# Mutating a nanobody against a bacterial ferredoxin-type protein

The target is a bacterial 2Fe-2S ferredoxin-type domain-containing protein.

Target sequence: MTQDNKCKVVFRKDGEKIQLDDIDTGKTLLEIANENDVQIDQACGGNGVCTTCMVKVKSGSENLNEMTEKEEMMGLDPEQPEVRLGCQCIVNGGCCDAEIAF

Starting nanobody, numbered sequentially along the chain: EVQLLESGGGLVQPGGSLRLSCAASGRTSSIAAMAWFRQAPGKERELVSEIHRNGNIFYADSVKGRFTISRDNSKNTLYLQMNSLKPEDTAVYYCNAFSRDYSLYAFYWGQGTLVTVSS

Predicted starting complex, target first:
């Protein structure tokens, strides 16, 4: 079984909820959104040098990679891991619930 | 509780220049990044350029080499120098600020300034 290779991702924008089941692990939140037609701004193309892909992780931070150096250089705080850049968050399993900032 | 006020828009001929300003007031110490966005009629808003507190700068490909973003921290003012303007640069330009105080965050928007590039 490949259940360890799958995750569930919920995107929230403007009060709307989009639930995506059975998503392959190892992808960023931005990649997952793009592949599933969830609109999320990505002015820098996912390079971690702009704020347009920012998300607030409502639940499931434990299922994401640790905050990246690019995120810390943007002024995000690794001790406050709910505010992340969507292009830097890799989903490793379980469930992640993320509110899109833009 | 950050207020942003843009100025400097107007009508200019192709090849001309304009300098936009965005004055920030209120809790400006919490601002982690400031940016210029633009929205042309019938188009989606797009990021033009962003400057971060640490000095990092982003430019959209369509404006690289023509536009320069800068910030004067003593005046809490963001600038956009726009050179070699083209008709496709016509848009309402908006100032944006990202504010973060620990786990609280917010984006603030100005009301916009119109730039028209036309002969």
């Amino acid at each position: 079984m490949t259940q360890d290779n799958k995750c569930k991702v919920v995107f929230r924008k403007d009060g709307e909820k989009i639930q995506l089941d059975d998503i392959d692990t190892g992808k960023t939140l931005l990649e997952i959104a793009n592949e599933n037609d969830v609109q999320i701004d990505q002015a820098c193309g996912g390079n971690g040098v702009c704020t347009t892909c920012m998300v607030k992780v409502k639940s499931g931070s434990e299922n994401l990679n640790e905050m990246t150096e690019k995120e810390e250089m943007m002024g995000l705080d690794p001790e406050q891991p709910e505010v992340r850049l969507g292009c830097q968050c890799i989903v490793n399993g379980g469930c992640c619930d993320a509110e899109i900032a833009f | 509780e950050v207020q942003l006020l843009e100025s400097g828009g107007g009508l200019v001929q192709p090849g001309g220049s304009l300098r936009l300003s965005c004055a920030a007031s209120g809790r400006t110490s919490s601002i982690a990044a400031m940016a210029w966005f633009r929205q042309a009629p019938g188009k989606e808003r797009e990021l033009v350029s962003e400057i971060h507190r640490n000095g990092n700068i982003f430019y959209a490909d369509s404006v690289k080499g023509r536009f320069t973003i800068s910030r004067d921290n003593s005046k809490n003012t963001l600038y956009l120098q726009m050179n070699s303007l083209k008709p496709e640069d016509t848009a309402v330009y908006y100032c944006n600020a990202f504010s973060r105080d620990y786990s609280l965050y917010a984006f603030y928007w100005g009301q916009g300034t119109l730039v028209t590039v036309s002969s």

All structures and binding changes here are computational predictions, unconfirmed by measurement.

## Design 1: H52Y and F58I

Predicted affinity fell with the CDR2 mutations H52Y and F58I. In the starting baseline, H52 rested against target M74, and F58 against target A43 and C44. The mutations enlarged one ring and removed the other, but the variant had no reliable binding pose to show which mattered.

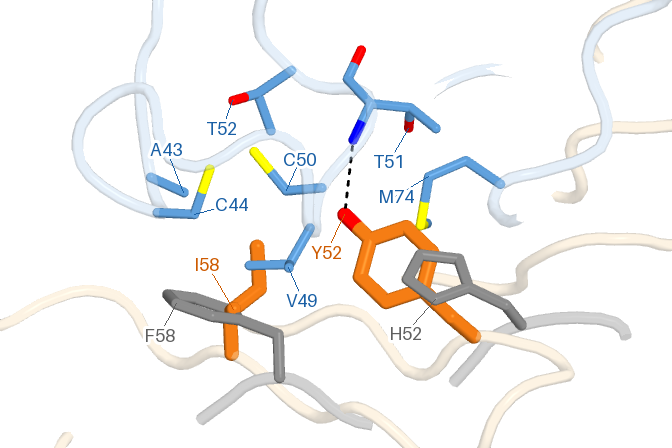
H52Y and F58I near target A43, C44 and M74, with old side chains gray, new ones orange and target residues blue. These views use one predicted model apiece and draw its polar contacts as dashes; only those that persist from model to model count as bonds in the text.

## Design 2: F98R and Y102M

Pairing F98R with Y102M in CDR3 lowered predicted affinity. F98 had packed against target M54, while binder Y102 only grazed target Q80. The new pose was uncertain, though a charged arginine seems a poor replacement for a ring lying against methionine.

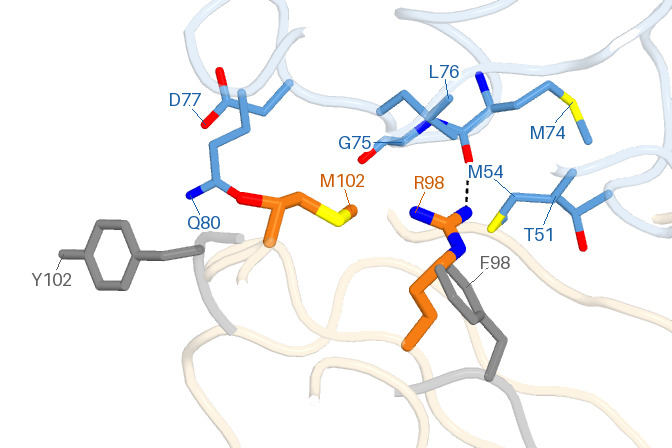
F98R and Y102M with target M54 and Q80.

## Design 3: N54D and F107Y

N54D and F107Y gave lower predicted affinity. Binder N54 in CDR2 had hydrogen-bonded to the backbone of target M73, and F107 in CDR3 had contacted target T51, M54 and F102. Aspartate lacks asparagine's hydrogen-bond donor, and tyrosine brings a hydroxyl to a mostly nonpolar patch. Either could have hurt, but no clear pose emerged.

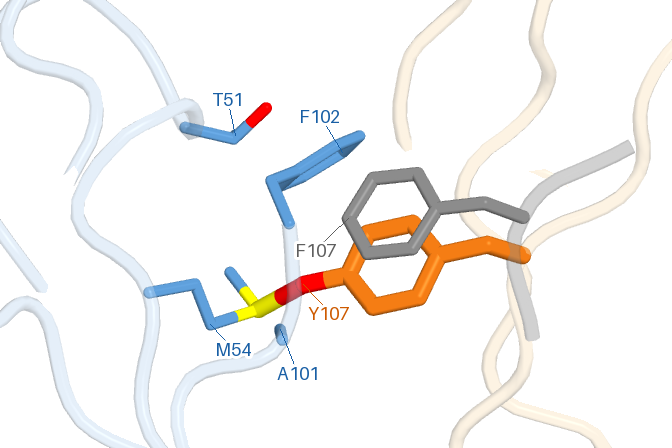
F107Y beside target T51, M54 and F102.

## Design 4: H52L and Y102P

With H52L and Y102P, predicted affinity was essentially unchanged. Leucine took over histidine's packing against target M74, suggesting that this contact did not require a ring. Proline, like tyrosine, only brushed target Q80. Binder R100 and F107 added packing against target G75 and A101, respectively, without a net benefit, so the baseline stayed.

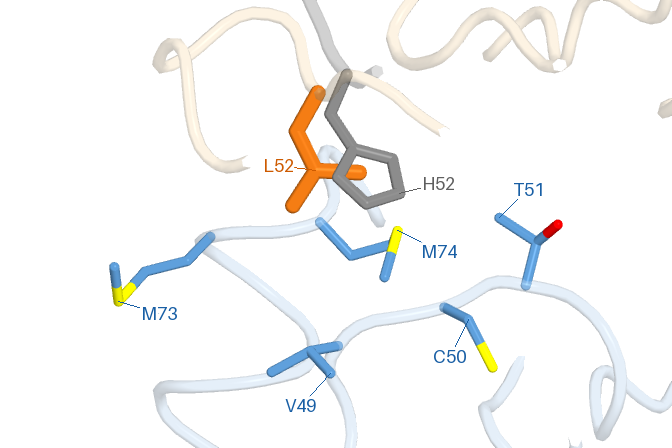
H52L next to target M73 and M74.

## Design 5: F58I and F98L

The combination of F58I and F98L had lower predicted affinity. Both replaced flat rings with smaller, branched side chains, at the contacts with target A43 and C44 and with target M54, respectively. Hydrophobicity alone may not have sufficed at one or both sites, although the pose was too uncertain to tell.

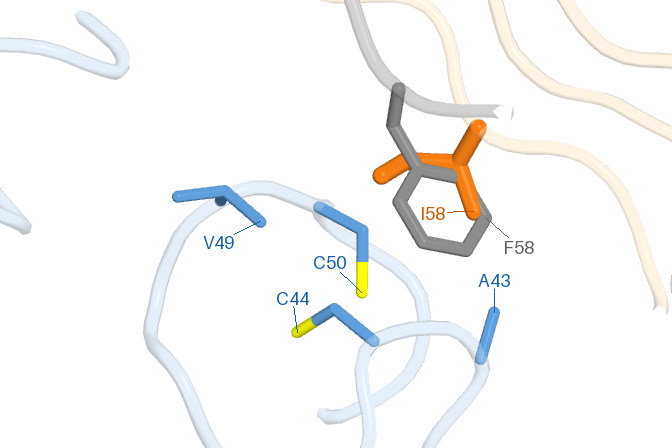
F58I alongside target A43 and C44.

## Design 6: H52D and N56L

Predicted affinity dropped when CDR2 received H52D and N56L. Binder N56 had scarcely reached target M73, whereas H52 lay against target M74. No dependable pose was found. Since leucine had been tolerated at position 52, one plausible inference is that a short, charged aspartate suited the methionine less well.

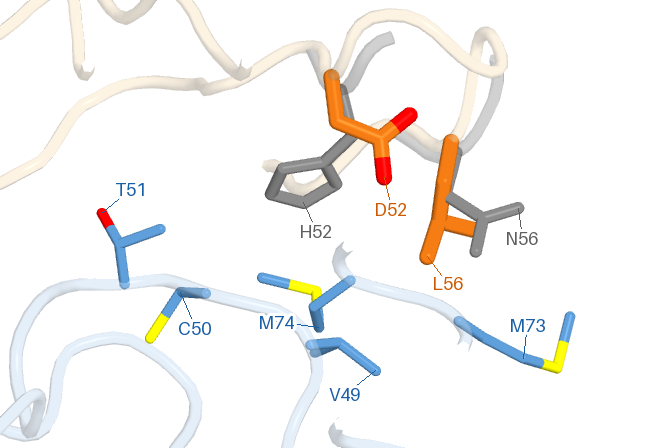
H52D and N56L laid onto the baseline pose, near target M73 and M74.

## Design 7: Y102R and F107Y

Y102R with F107Y lowered predicted affinity and left the pose unresolved. The first added charge at the marginal contact with target Q80. The second again put a hydroxyl where the ring had met target T51, M54 and F102. Both designs containing F107Y lost ground, which cast suspicion on it without isolating it.

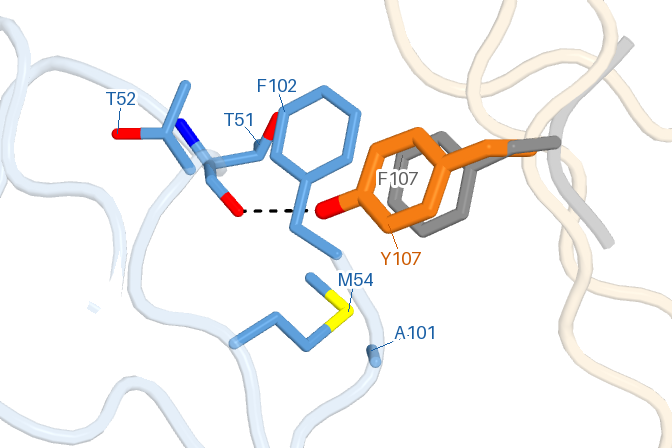
F107Y among target T51, M54, A101 and F102.

## Design 8: E50P, N54L and S103G

For E50P, N54L and S103G together, predicted affinity was lower. E50 in CDR2 had packed against target C50 and T51, hydrogen-bonding to both the backbone and side chain of T51. Proline could not reproduce those bonds, nor could leucine replace the bond from binder N54 to target M73. S103 in CDR3 had only skimmed target Q80 and E82. Lost hydrogen bonds were a likely cause, though the variant could not be placed reliably.

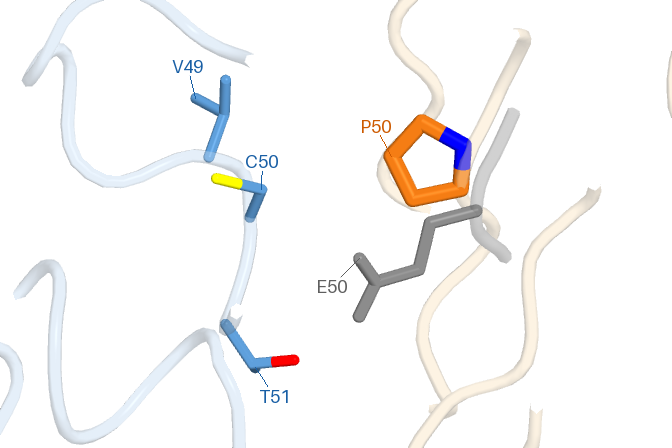
E50P with target V49, C50 and T51.

## Design 9: A33F and Y105F

A33F and Y105F raised predicted affinity. A33 in CDR1 had made no consistent contact, but phenylalanine reached target T51 and M54. In CDR3, Y105 had contacted target K56 and V83, and F105 kept only V83. Binder A32 and R53 also settled against target G75, and R53 formed a backbone-to-backbone hydrogen bond with target M74.

Filling space beside the target's methionine at position 54 was an attractive explanation, but neither mutation was tested alone. Both entered the baseline.

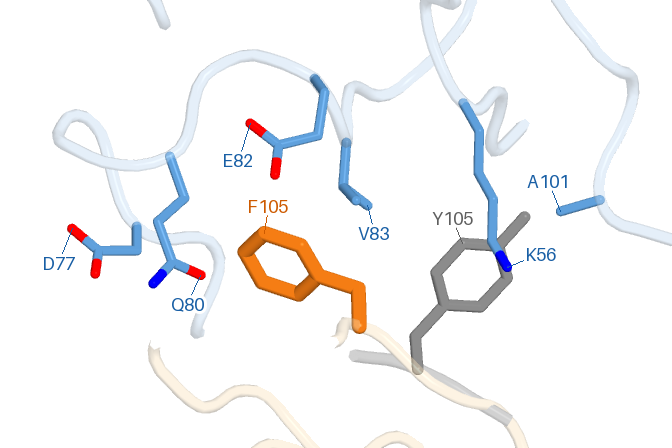
Y105F near target K56 and V83.

## Design 10: A32V, R100G and F107L

Predicted affinity rose with A32V, R100G and F107L. Valine kept alanine's contact with target G75. Glycine gave up arginine's hydrogen bond to the G75 backbone and barely reached target Q80. Leucine retained packing against target A101 and F102 but left target M54, while binder F33 gained contact with target F102.

Binder R53 lost its new contacts, and N54 lost some packing against target M73. A better fit among the hydrophobic side chains may have outweighed these losses, though the contacts alone did not explain the gain. All three mutations were carried forward.

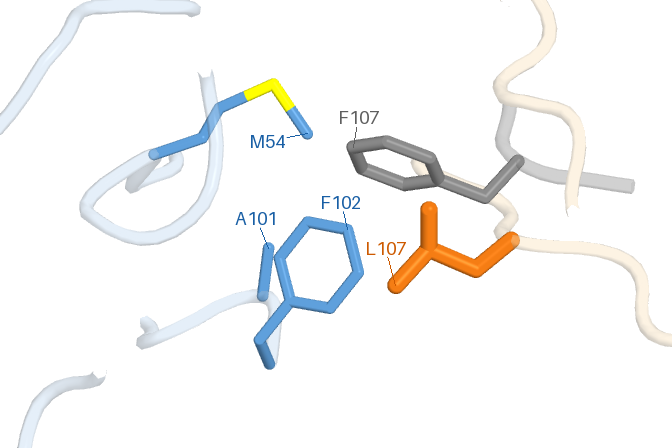
F107L beside target M54, A101 and F102.

## Design 11: E50L and F105Y

E50L and F105Y produced much lower predicted affinity. In the current baseline, F105 lay against target V55, K56, V83, E99 and A101, where a restored hydroxyl might have fitted poorly. Leucine, meanwhile, could not make E50's hydrogen bonds to target T51. Without a trustworthy pose, the two effects could not be told apart.

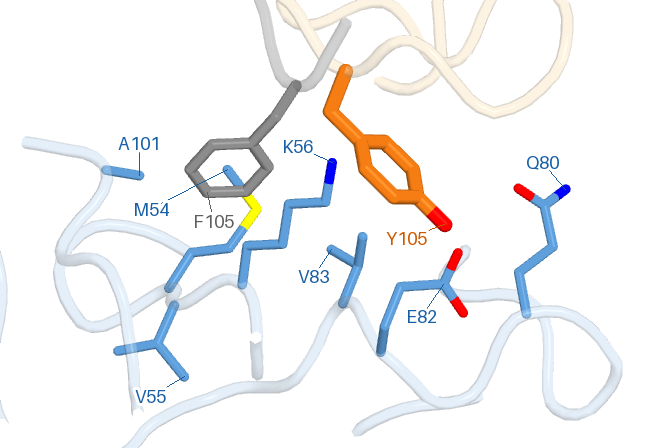
F105Y laid onto the baseline pose, near target K56, V83 and A101.

## Design 12: Y102F and L107A

Predicted affinity fell sharply with Y102F and L107A. The binder's new F102 kept tyrosine's packing against target Q80 and added a hydrogen bond to it involving the backbone. Alanine at 107, however, lost target A101 and hardly reached target F102. That missing hydrophobic bulk was the likelier cause.

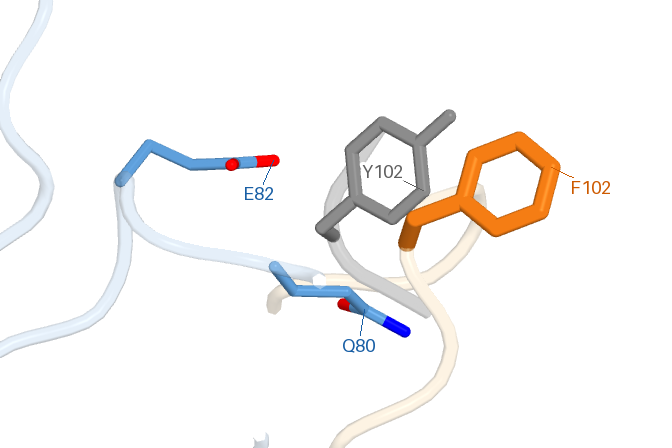
Y102F with target Q80 and E82.

## Design 13: N96Y and F98K

After N96Y and F98K in CDR3, predicted affinity was far lower, with no convincing pose. N96 had only grazed target F102, and tyrosine may have crowded that spot. F98 had covered target M54 and V83, so lysine, like arginine earlier, probably brought charge to a surface better suited to a nonpolar ring.

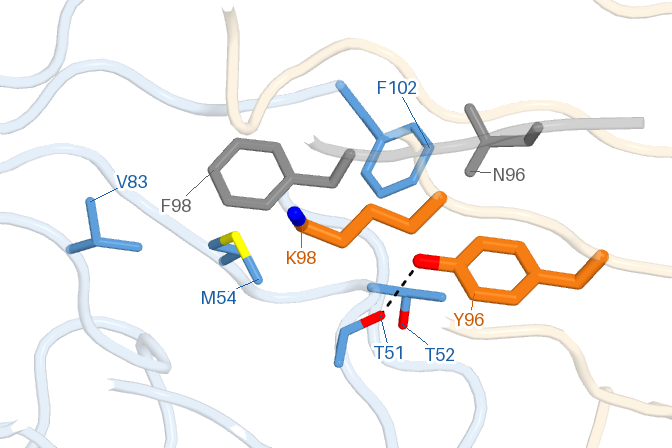
F98K and N96Y near target M54, V83 and F102.

## Design 14: E50D and N54Q

The conservative mutations E50D and N54Q lowered predicted affinity. The shorter aspartate lost both hydrogen bonds to target T51 and only brushed V49, C50 and T51. The longer glutamine lost the bond to the target M73 backbone, making glancing contact with E72, M73 and G75. These polar contacts appeared to depend on reach as well as chemistry.

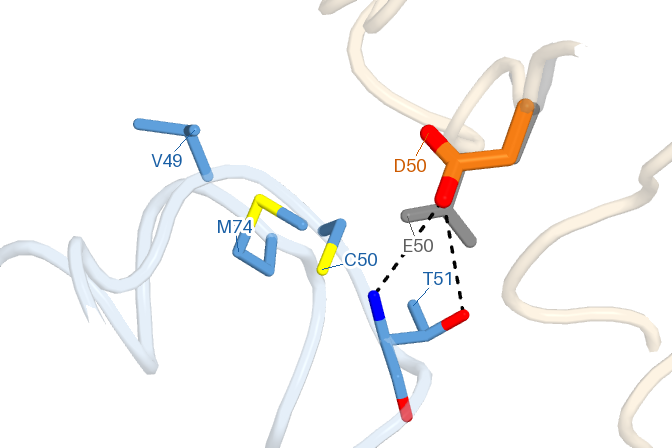
E50D near target V49, C50 and T51.

## Design 15: E50R, Y102F and F105W

Combining E50R, Y102F and F105W gave much lower predicted affinity. Arginine reversed the charge of the side chain bonded to target T51, tryptophan added bulk by target K56 and V83, and binder position 102 lost its hydroxyl near target Q80. The pose was unreliable, but every design that replaced E50 had now lost ground, always alongside other mutations.

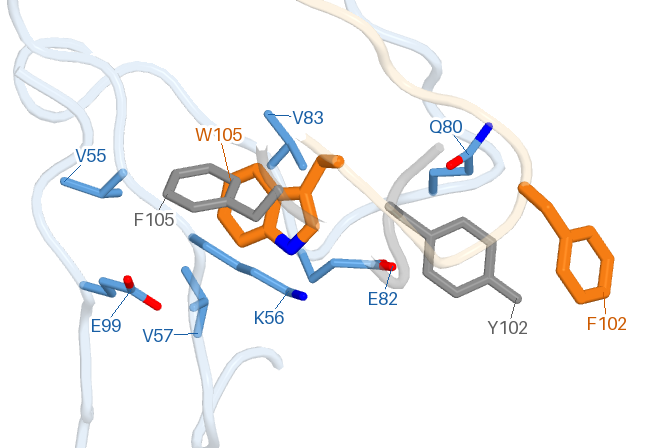
F105W and Y102F laid onto the baseline pose, near target K56, Q80 and V83.

## Design 16: S99W and Y102L

Predicted affinity was higher with S99W and Y102L in CDR3. Neither serine nor tryptophan at 99 touched the target consistently, and leucine packed against target Q80 as tyrosine had. The contacts therefore did not explain the gain, and an effect on loop shape was only a possibility. Both mutations were kept.

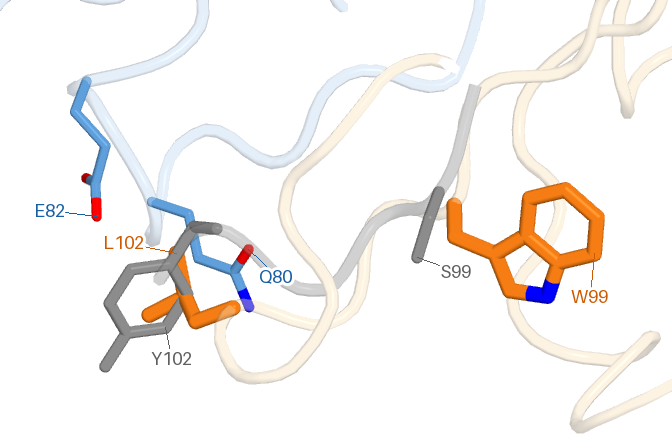
Y102L and S99W with target Q80 and E82.

## What the predictions favor

Design 16 was the best overall, carrying A32V, A33F, S99W, R100G, Y102L, Y105F and F107L. Its predicted affinity was far higher than at the start, with moderate confidence in the modelled interface.

Final sequence: EVQLLESGGGLVQPGGSLRLSCAASGRTSSIVFMAWFRQAPGKERELVSEIHRNGNIFYADSVKGRFTISRDNSKNTLYLQMNSLKPEDTAVYYCNAFWGDLSLFALYWGQGTLVTVSS

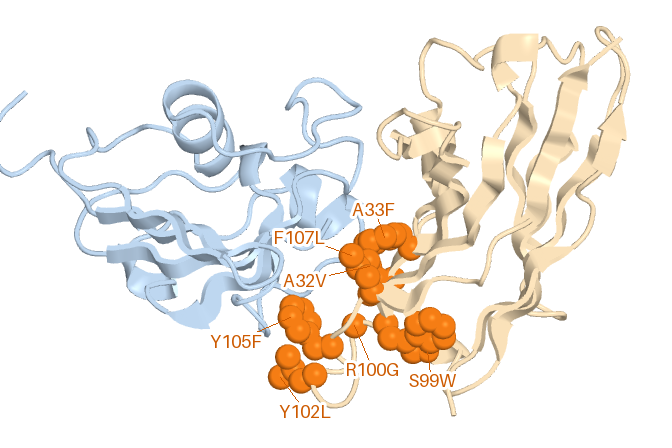
The final complex, with the target pale blue, the binder pale orange and mutated side chains as orange spheres.

Because mutations always came in groups, preferences at single positions are inferences. The predictions favor broad hydrophobic cover of target M54, V83, A101 and F102, supplied by phenylalanines at binder positions 33, 98 and 105 and leucine at 107. Framework F37 and W109 also meet target F102, and L47 lies against target A43 and T52, though these three were never varied.

In CDR2, the predictions favor polar side chains of the original length: E50 for target T51 and N54 for the target M73 backbone. They also favor a ring at binder position 58 against target A43 and C44, and histidine or leucine at 52 against target M74. At the edges, binder V32 meets target G75 and L102 meets target Q80.

The changes to avoid, on these predictions, are replacing binder E50 or N54, putting charge at 52 or 98, and giving 107 a hydroxyl or shrinking it to alanine.